Interviewer: An arginine on a helix of the target, a CRM domain-containing protein from Verrucomicrobiota, meets the first binding loop of our nanobody.

The target is: MEPLTPSQKRALKSRAQRMEATLKLGRQGASEAFCCQLKEALSQHQLVKVRFVEFKDERKSMARHLADSVGCHLVTVVGHVAVFFQPAPLSDAQASGEESSELMA

The starting nanobody, numbered sequentially, is: EVQLVESGGGLVQPGGSLRLSCAASGGPPDELSMGWFRQAPGKEREFVAAIMVITGKAAYADSVKGRFTISADNSKNTAYLQMNSLKPEDTAVYYCAKGAGNIFTDWGQGTLVTVSS

Folding the sequences together gives this model.
């Protein structure tokens, strides 16, 4: 997985500022179940914000561990949140809400 | 609310080139894919090209590979489709789309591209 460039990180941080947290990391920490949750969220949204309920002094190291376990990018850790990114393949792009065919007629 | 505004369509001779632009405003911050679909009269809408706007990674329909190039400028929330070596078969209304991953849910009004002698 190629590292993000500074420009890419800056763009992702800017988008993440407008997001609500998608997941909460509770007392269980980076359990296998939470890693699966994060993987699933990333497959659907590519950019996911996680809020830490615990782990005041360990957020950076925990976020790094999550990213490594899931196999995704860690974009930033600020305050109580960490932002993760994983690009999805664009093969077989699909139109949804194809009701837009009525709008296109 | 997402608004997509296409521009750059028009009439061009076979072998010519056109560049389409699609400026997006609003929408969910985690919608990181932009692309184009097209619909010729009497045909189903078909995929043309898509790009992941942060990484620049792109995908193309087989019918346009080597002739069309999609690009993006994330700072302007804009995607571009450079169409070279145009053929009469490329005549269609081209729709800009935006979505998450490979699923496109937000659409522009379309811009007509006519390739004709």
């Amino acid at each position: 997985m190629e590292p993000l460039t500074p420009s890419q990180k800056r763009a992702l941080k800017s988008r993440a500022q407008r997001m609500e947290a998608t997941l909460k990391l509770g007392r269980q920490g980076a359990s296998e179940a939470f890693c699966c949750q994060l993987k699933e969220a990333l497959s659907q949204h590519q950019l996911v914000k996680v809020r830490f309920v615990e782990f005041k002094d360990e957020r950076k190291s925990m976020a790094r561990h999550l990213a490594d376990s899931v196999g995704c990018h860690l974009v930033t850790v600020v305050g109580h949140v960490a932002v993760f990114f994983q690009p999805a393949p664009l093969s077989d792009a699909q139109a949804s809400g194809e009701e837009s065919s009525e709008l296109m007629a | 609310e997402v608004q997509l505004v296409e521009s750059g369509g028009g009439l061009v001779q076979p072998g010519g080139s056109l560049r389409l632009s699609c400026a997006a405003s609003g929408g969910p911050p985690d919608e990181l894919s932009m692309g184009w679909f097209r619909q010729a009269p009497g045909k189903e809408r078909e995929f043309v090209a898509a790009i992941m706007v942060i990484t620049g990674k792109a995908a193309y329909a087989d019918s346009v590979k080597g002739r069309f190039t999609i690009s993006a400028d994330n700072s302007k929330n804009t995607a571009y489709l450079q169409m070279n070596s145009l053929k009469p078969e490329d005549t269609a209304v081209y729709y800009c789309a935006k979505g998450a991953g490979n699923i496109f849910t937000d659409w522009g009004q379309g811009t007509l591209v006519t390739v004709s002698s």

What surrounds that arginine?

Designer: It is the target's Arg15, and the same face offers His45, Gln46, Phe85 and a loop carrying Leu90. Nothing here has been made or assayed, so every structure and outcome is computed.

Interviewer: Do Pro29Lys, Gly101Ser and Thr105His make a better or a worse binder?

Designer: A worse one, by prediction. Pro29 rests against the target's Arg15, Arg18 and Met19, where lysine might be repelled. The mutant has no reliable placement, so the cause is uncertain.

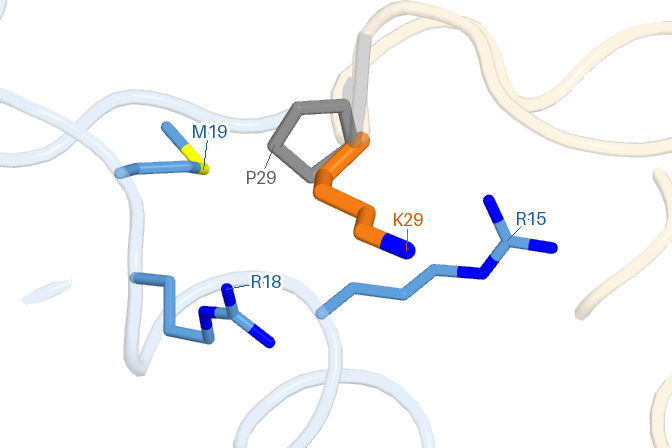
Pro29Lys beside the target's Arg15, Arg18 and Met19, with the old side chain gray, the new one orange and target residues blue. In every panel, a dashed line is a polar contact in that particular model; the text counts only contacts that most of the models share.

Interviewer: Where does Gly27Glu with Thr55Asn and Gly101Ser stand against the working design?

Designer: Far behind in predicted binding, with no clear docking. Thr55 in CDR2 lies on the target's Phe85, which may not suit the more polar asparagine, but the three effects cannot be separated.

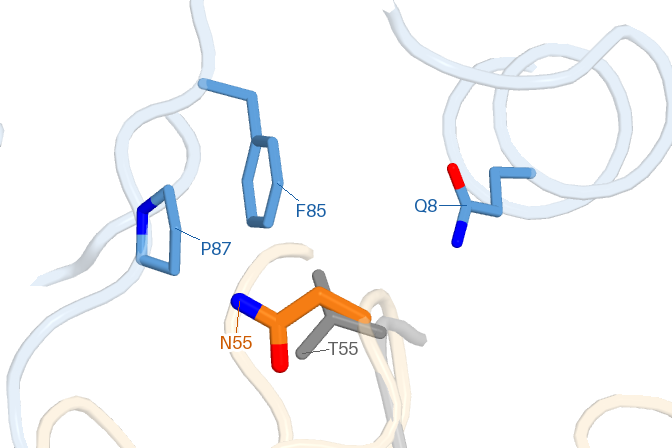
Thr55Asn overlaid on the earlier pose, near the target's Gln8, Phe85 and Pro87.

Interviewer: Does Thr55Val alone lose affinity?

Designer: Yes, in the prediction, and its position on the target becomes uncertain. Trading a hydroxyl for a methyl looks reasonable beside the target's Phe85, so the contacts leave this unexplained.

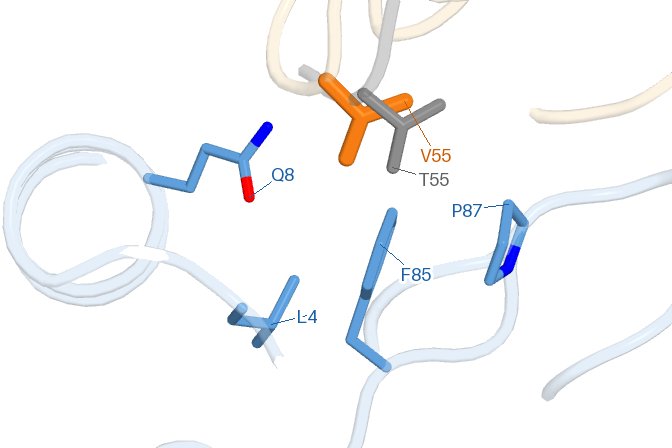
Thr55Val with the target's Leu4, Gln8, Phe85 and Pro87.

Interviewer: True or false: Leu32Met, Gly101Asp and Phe104Tyr change binding very little.

Designer: False; predicted binding deteriorates sharply, and no dependable complex emerges. Leu32 in CDR1 sits against the target's Arg15, Gln46 and Phe85, Gly101 grazes its Gln46, and Phe104 covers its Ala93. Any of these fits could be disturbed.

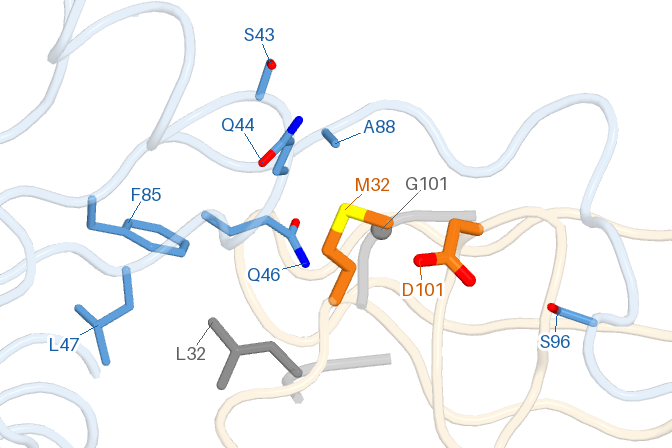
Leu32Met and Gly101Asp overlaid on the earlier pose, near the target's Gln46, Phe85 and Ala88.

Interviewer: Is binding lower or higher after Ile103Arg?

Designer: Higher, as modelled, and this becomes the working design. The CDR3 isoleucine only brushes the target's Gln94 and Ser96, and arginine finds no lasting partner. The benefit may be indirect: the binder's Asp30 now touches the target's Met19, Ala100 meets its His45, and the Gly101 backbone hydrogen-bonds to its Gln46.

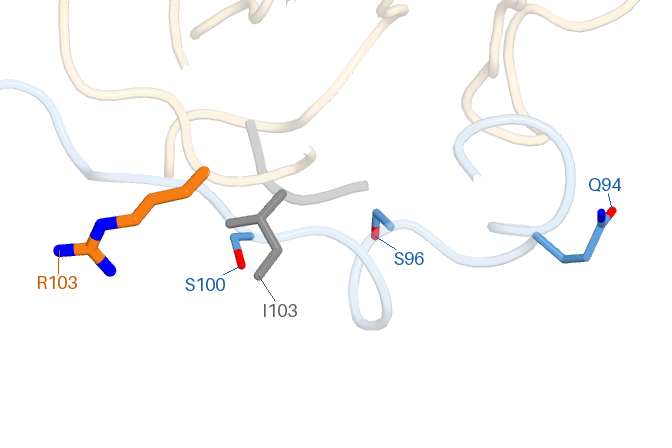
Ile103Arg with the target's Gln94, Ser96 and Ser100.

Interviewer: Better or worse with Ala50Gly, Ile51Thr and Ala59Ser?

Designer: Predicted to be much worse, with no settled binding mode. All three lie near the target's Leu90, Ala59 most snugly. Removing nonpolar surface there may cost packing or loosen CDR2.

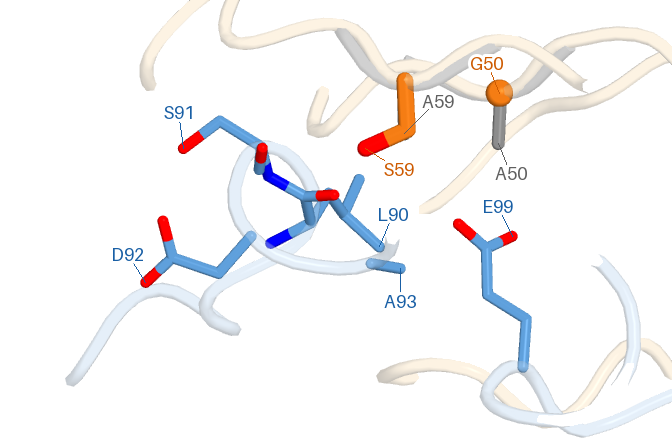
Ala59Ser and Ala50Gly overlaid on the earlier pose, around the target's Leu90 and Ser91.

Interviewer: Where do Ser33Thr, Met52Asp and Thr55Val leave us?

Designer: Ahead in predicted binding, so all three are kept. Ser33 hardly reaches the target's Leu90, whereas Thr33 hydrogen-bonds to its Gln46. Met52 merely leans on the target's Gln46, Pro87 and Ala88, while Asp52 hydrogen-bonds to Gln46 and the Ala88 backbone. The nanobody shifts, and Val55 covers the target's Phe85 and Pro87. Since valine alone fares worse, its value probably depends on context.

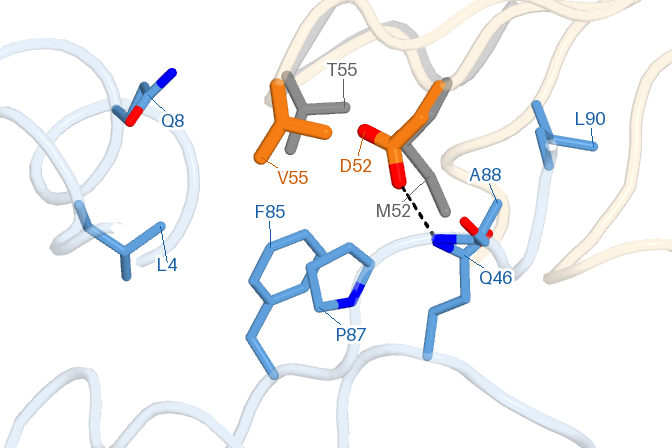
Met52Asp and Thr55Val with the target's Gln46, Phe85, Pro87 and Ala88.

Interviewer: Do Glu31Asp, Thr33Lys and Phe104Glu cost affinity?

Designer: Yes, a large predicted loss, leaving no trustworthy pose. Lysine may be too long to replace Thr33 at the target's Gln46, and glutamate is a poor substitute for Phe104 against its Leu103.

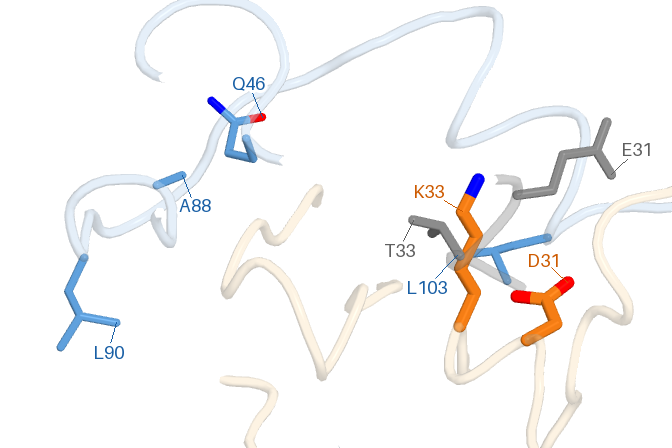
Thr33Lys and Glu31Asp with the target's Gln46, Ala88 and Leu90.

Interviewer: True or false: Gly101Ala changes binding very little.

Designer: True, by prediction. The hydrogen bond to the target's Gln46 comes from the backbone and survives the added methyl. The working design keeps glycine.

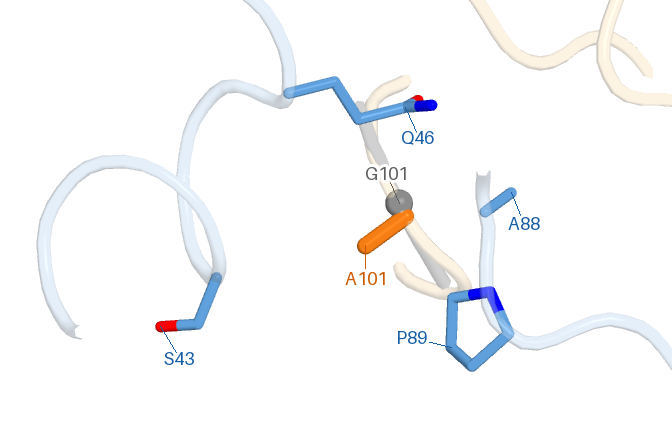
Gly101Ala with the target's Ser43, Gln46, Ala88 and Pro89.

Interviewer: Lower or higher after Thr33Pro, Asn102Arg and Arg103His?

Designer: Computed binding is far lower, and the docking is unresolved. Proline lacks the hydroxyl Thr33 can offer the target's Gln46. Asn102, against the target's Leu103, and Arg103, just reaching its Gln44, change too, so the blame is unclear.

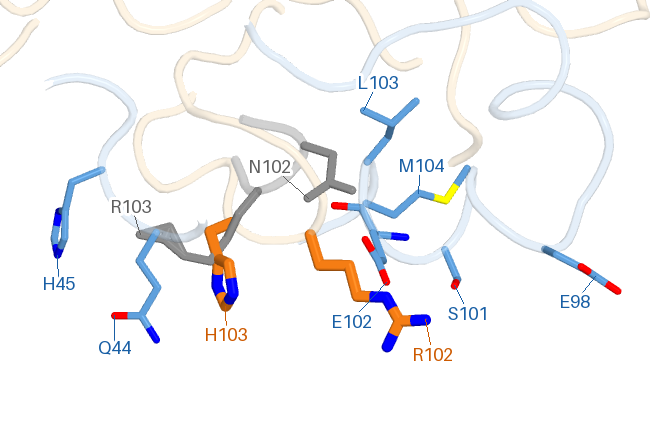
Asn102Arg and Arg103His overlaid on the earlier pose, near the target's Gln44, Glu102 and Leu103.

Interviewer: Do Asp30Arg, Leu32Phe and Asn102Gln give a better binder or a worse one?

Designer: A much worse one, the prediction says. Arg30 trades aspartate's hydrogen bond with the target's His45 for one with its Thr22. Phe32 additionally reaches the target's Leu12 and Leu47, and Gln102 bonds to its Pro89 backbone and Gln94. But the binder's Val55, Asn77 and Ala100 lose the target's Phe85, Arg15 and His45, respectively. Larger side chains may be displacing useful contacts.

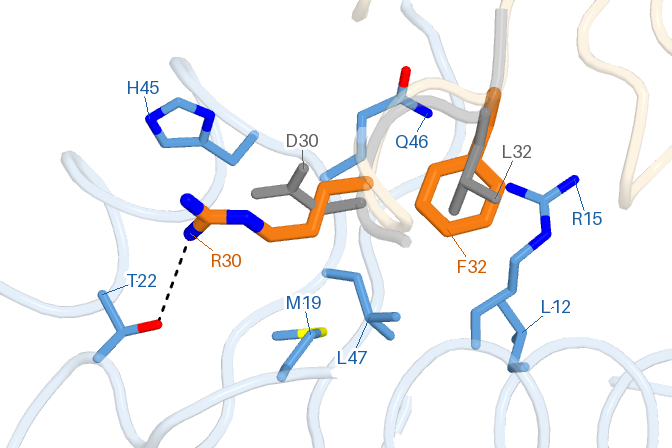
Leu32Phe and Asp30Arg with the target's Leu12, Arg15, Thr22, His45 and Leu47.

Interviewer: Where does Glu31Tyr with Ala100Glu and Gly101Ala stand?

Designer: Ahead, as computed, and all three carry forward. Glu31 only skims the target's Arg15, while the Tyr31 backbone hydrogen-bonds to it. Glu100 adds a hydrogen bond to the target's His45, which alanine only touches, and Ala101 reaches its Pro89. The binder's Pro28 also takes over from Pro29 at the target's Arg18. Gly101Ala is neutral alone, so the other two probably contribute.

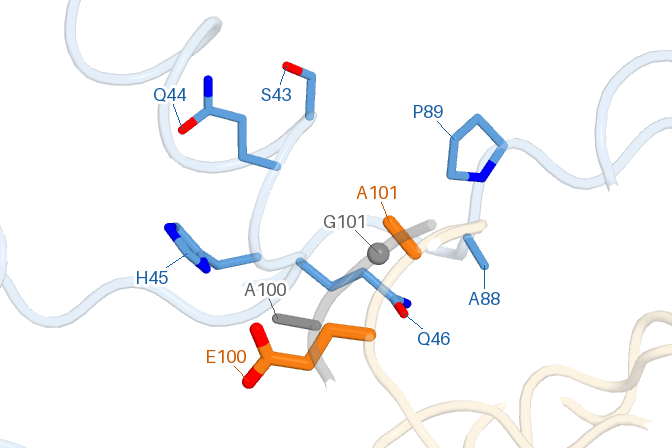
Gly101Ala and Ala100Glu with the target's His45, Gln46 and Pro89.

Interviewer: Is affinity lost with Asp52Ile, Arg103Lys and Phe104Leu?

Designer: Yes, predicted affinity falls steeply, and the pose moves. Ile52 touches the target's Pro87 and Leu90 but cannot make aspartate's hydrogen bonds to its Gln46 and Ala88. Lys103 drops the salt bridge that Arg103 now has with the target's Glu102. New contacts, including Leu104 on the target's Ala93, apparently do not compensate.

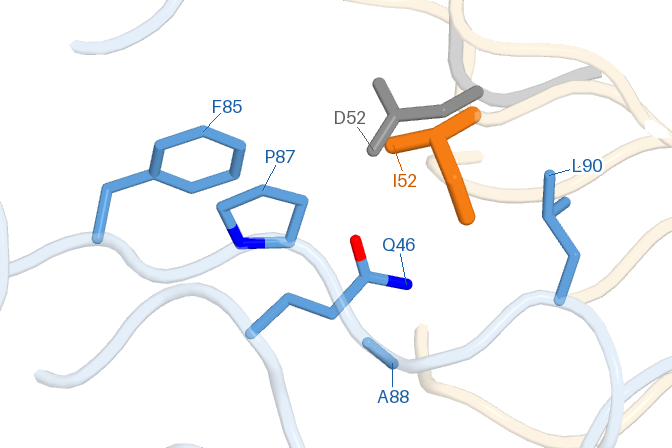
Asp52Ile with the target's Gln46, Pro87, Ala88 and Leu90.

Interviewer: True or false: Thr33Ser, Val53Leu and Ala59Pro make little difference.

Designer: False; modelled binding is far weaker. Positions 33 and 53 have little direct contact before or after. Ala59 nestles against the target's Leu90 and Ser91, but proline scarcely reaches Leu90. The binder's Ala50 and Ala101 also slip off the target's Leu90 and Pro89, suggesting a poorer seat for that loop.

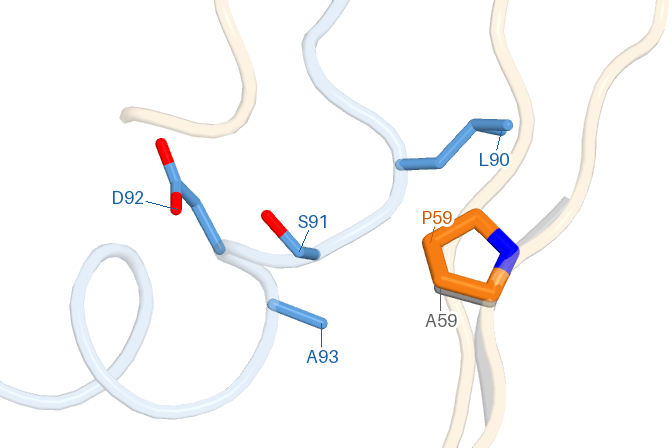
Ala59Pro with the target's Leu90, Ser91 and Asp92.

Interviewer: Is binding lower or higher after Tyr31Gln?

Designer: Much lower, by prediction, although the backbone bond to the target's Arg15 remains. Pro29 replaces Pro28 at the target's Arg18, reversing the earlier rearrangement. Tyrosine may therefore help shape CDR1.

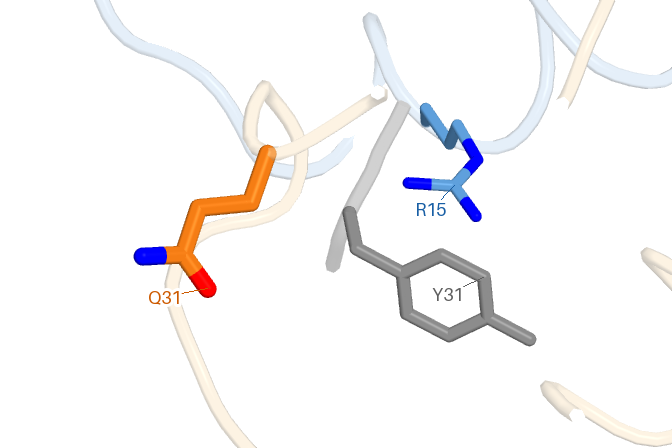
Tyr31Gln beside the target's Arg15.

Interviewer: Better or worse with Ile54Val, Glu100Asp and Asn102Gln?

Designer: Worse, as modelled. Val54 keeps isoleucine's contacts with the target's Gln8, Leu12 and Phe85, and position 102 stays peripheral. Asp100 exchanges the hydrogen bond with the target's His45 for a salt bridge with its Arg15, while the binder's Pro29 and Leu32 lose that arginine. The exchange may be a poor one.

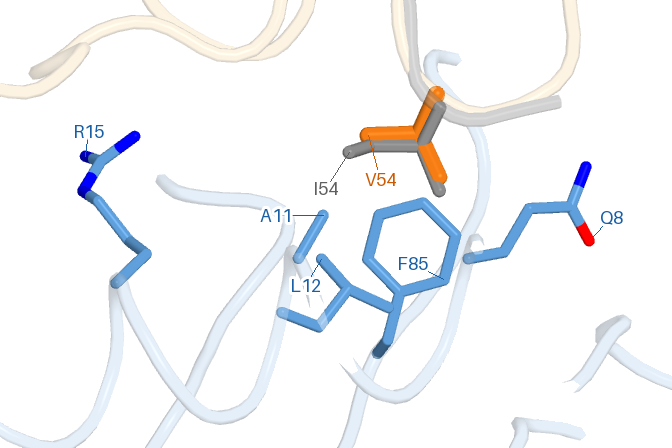
Ile54Val with the target's Gln8, Leu12, Arg15 and Phe85.

Interviewer: Where does Tyr31Ile stand?

Designer: Behind the working design in predicted binding. The backbone bond again survives, but Pro29 and Leu32 come off the target's Arg15, and Ala101 off its Pro89, despite gains elsewhere. Neither glutamine nor isoleucine matches tyrosine, perhaps because its ring supports the loop.

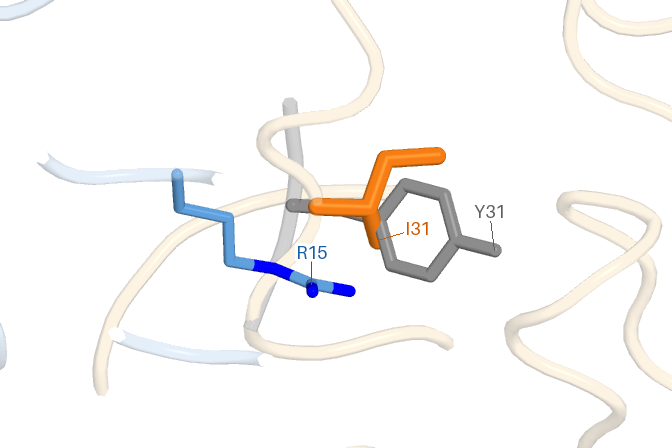
Tyr31Ile beside the target's Arg15.

Interviewer: Do Ile54Ala, Glu100Phe and Asn102Asp lose affinity?

Designer: Yes, heavily in the prediction, with no convincing placement. Alanine offers less surface to the target's Leu12 and Phe85, and phenylalanine cannot reproduce glutamate's hydrogen bond to its His45. Either could contribute, as could the new charge at 102.

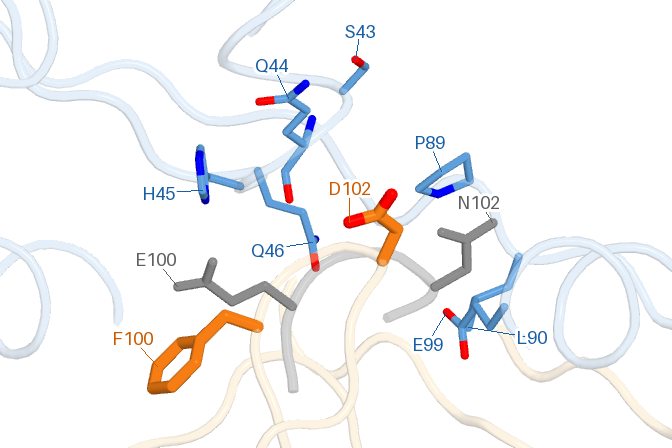
Asn102Asp and Glu100Phe overlaid on the earlier pose, near the target's His45, Gln46 and Pro89.

Interviewer: True or false: Thr33Ala changes binding very little.

Designer: False; computed binding drops sharply. Thr33 now only grazes the target's Gln46 and Ala88. Alanine loses even that, and the binder's Ala101 leaves the target's Pro89. These small changes hardly explain the drop, though threonine may brace the neighbouring loops.

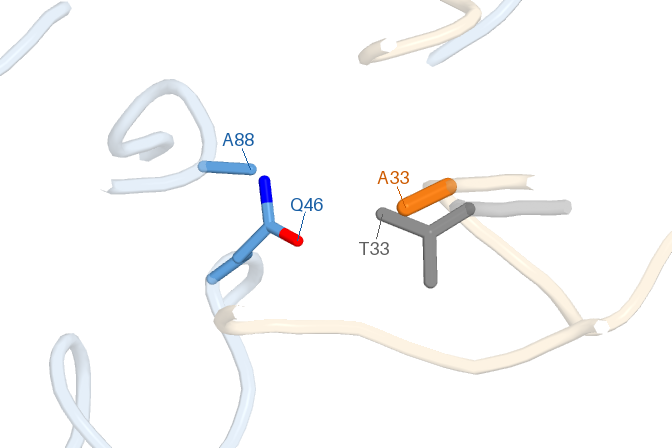
Thr33Ala with the target's Gln46 and Ala88.

Interviewer: Which design comes out best overall?

Designer: The one carrying Glu31Tyr, Ser33Thr, Met52Asp, Thr55Val, Ala100Glu, Gly101Ala and Ile103Arg. It is predicted to bind far better than the start, with a confidently modelled interface.

Its sequence is: EVQLVESGGGLVQPGGSLRLSCAASGGPPDYLTMGWFRQAPGKEREFVAAIDVIVGKAAYADSVKGRFTISADNSKNTAYLQMNSLKPEDTAVYYCAKGEANRFTDWGQGTLVTVSS

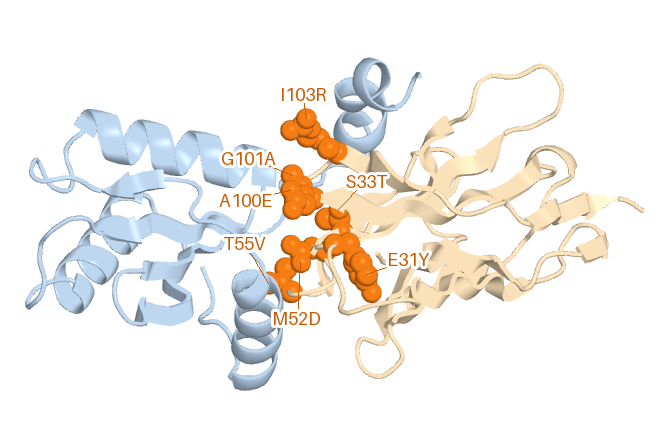
The final complex, with the target pale blue, the binder pale orange and side chains that differ from the start as orange spheres.

Interviewer: What does this target want from a binder?

Designer: The predictions favor polar partners at the centre: Asp52 for the target's Gln46 and Ala88 backbone, Glu100 for its His45, and a small residue at 101 whose backbone reaches Gln46. Around them, they favor nonpolar packing, with Pro28, Pro29 and Leu32 along the target's Arg18 and Arg15, Ile54 and Val55 over its Phe85, and Ala50 and Ala59 against its Leu90. Arg103 pairs with the target's Glu102 at the edge.

Single mutations give the clearest support, and they favor Tyr31, Thr33 and Arg103, even though the side chains at 31 and 33 show little direct contact. The predictions discourage replacing those two and, less certainly because the mutations come in groups, adding bulk at 30 and 32, trimming 54, or putting hydrophobic side chains at 52 and 100.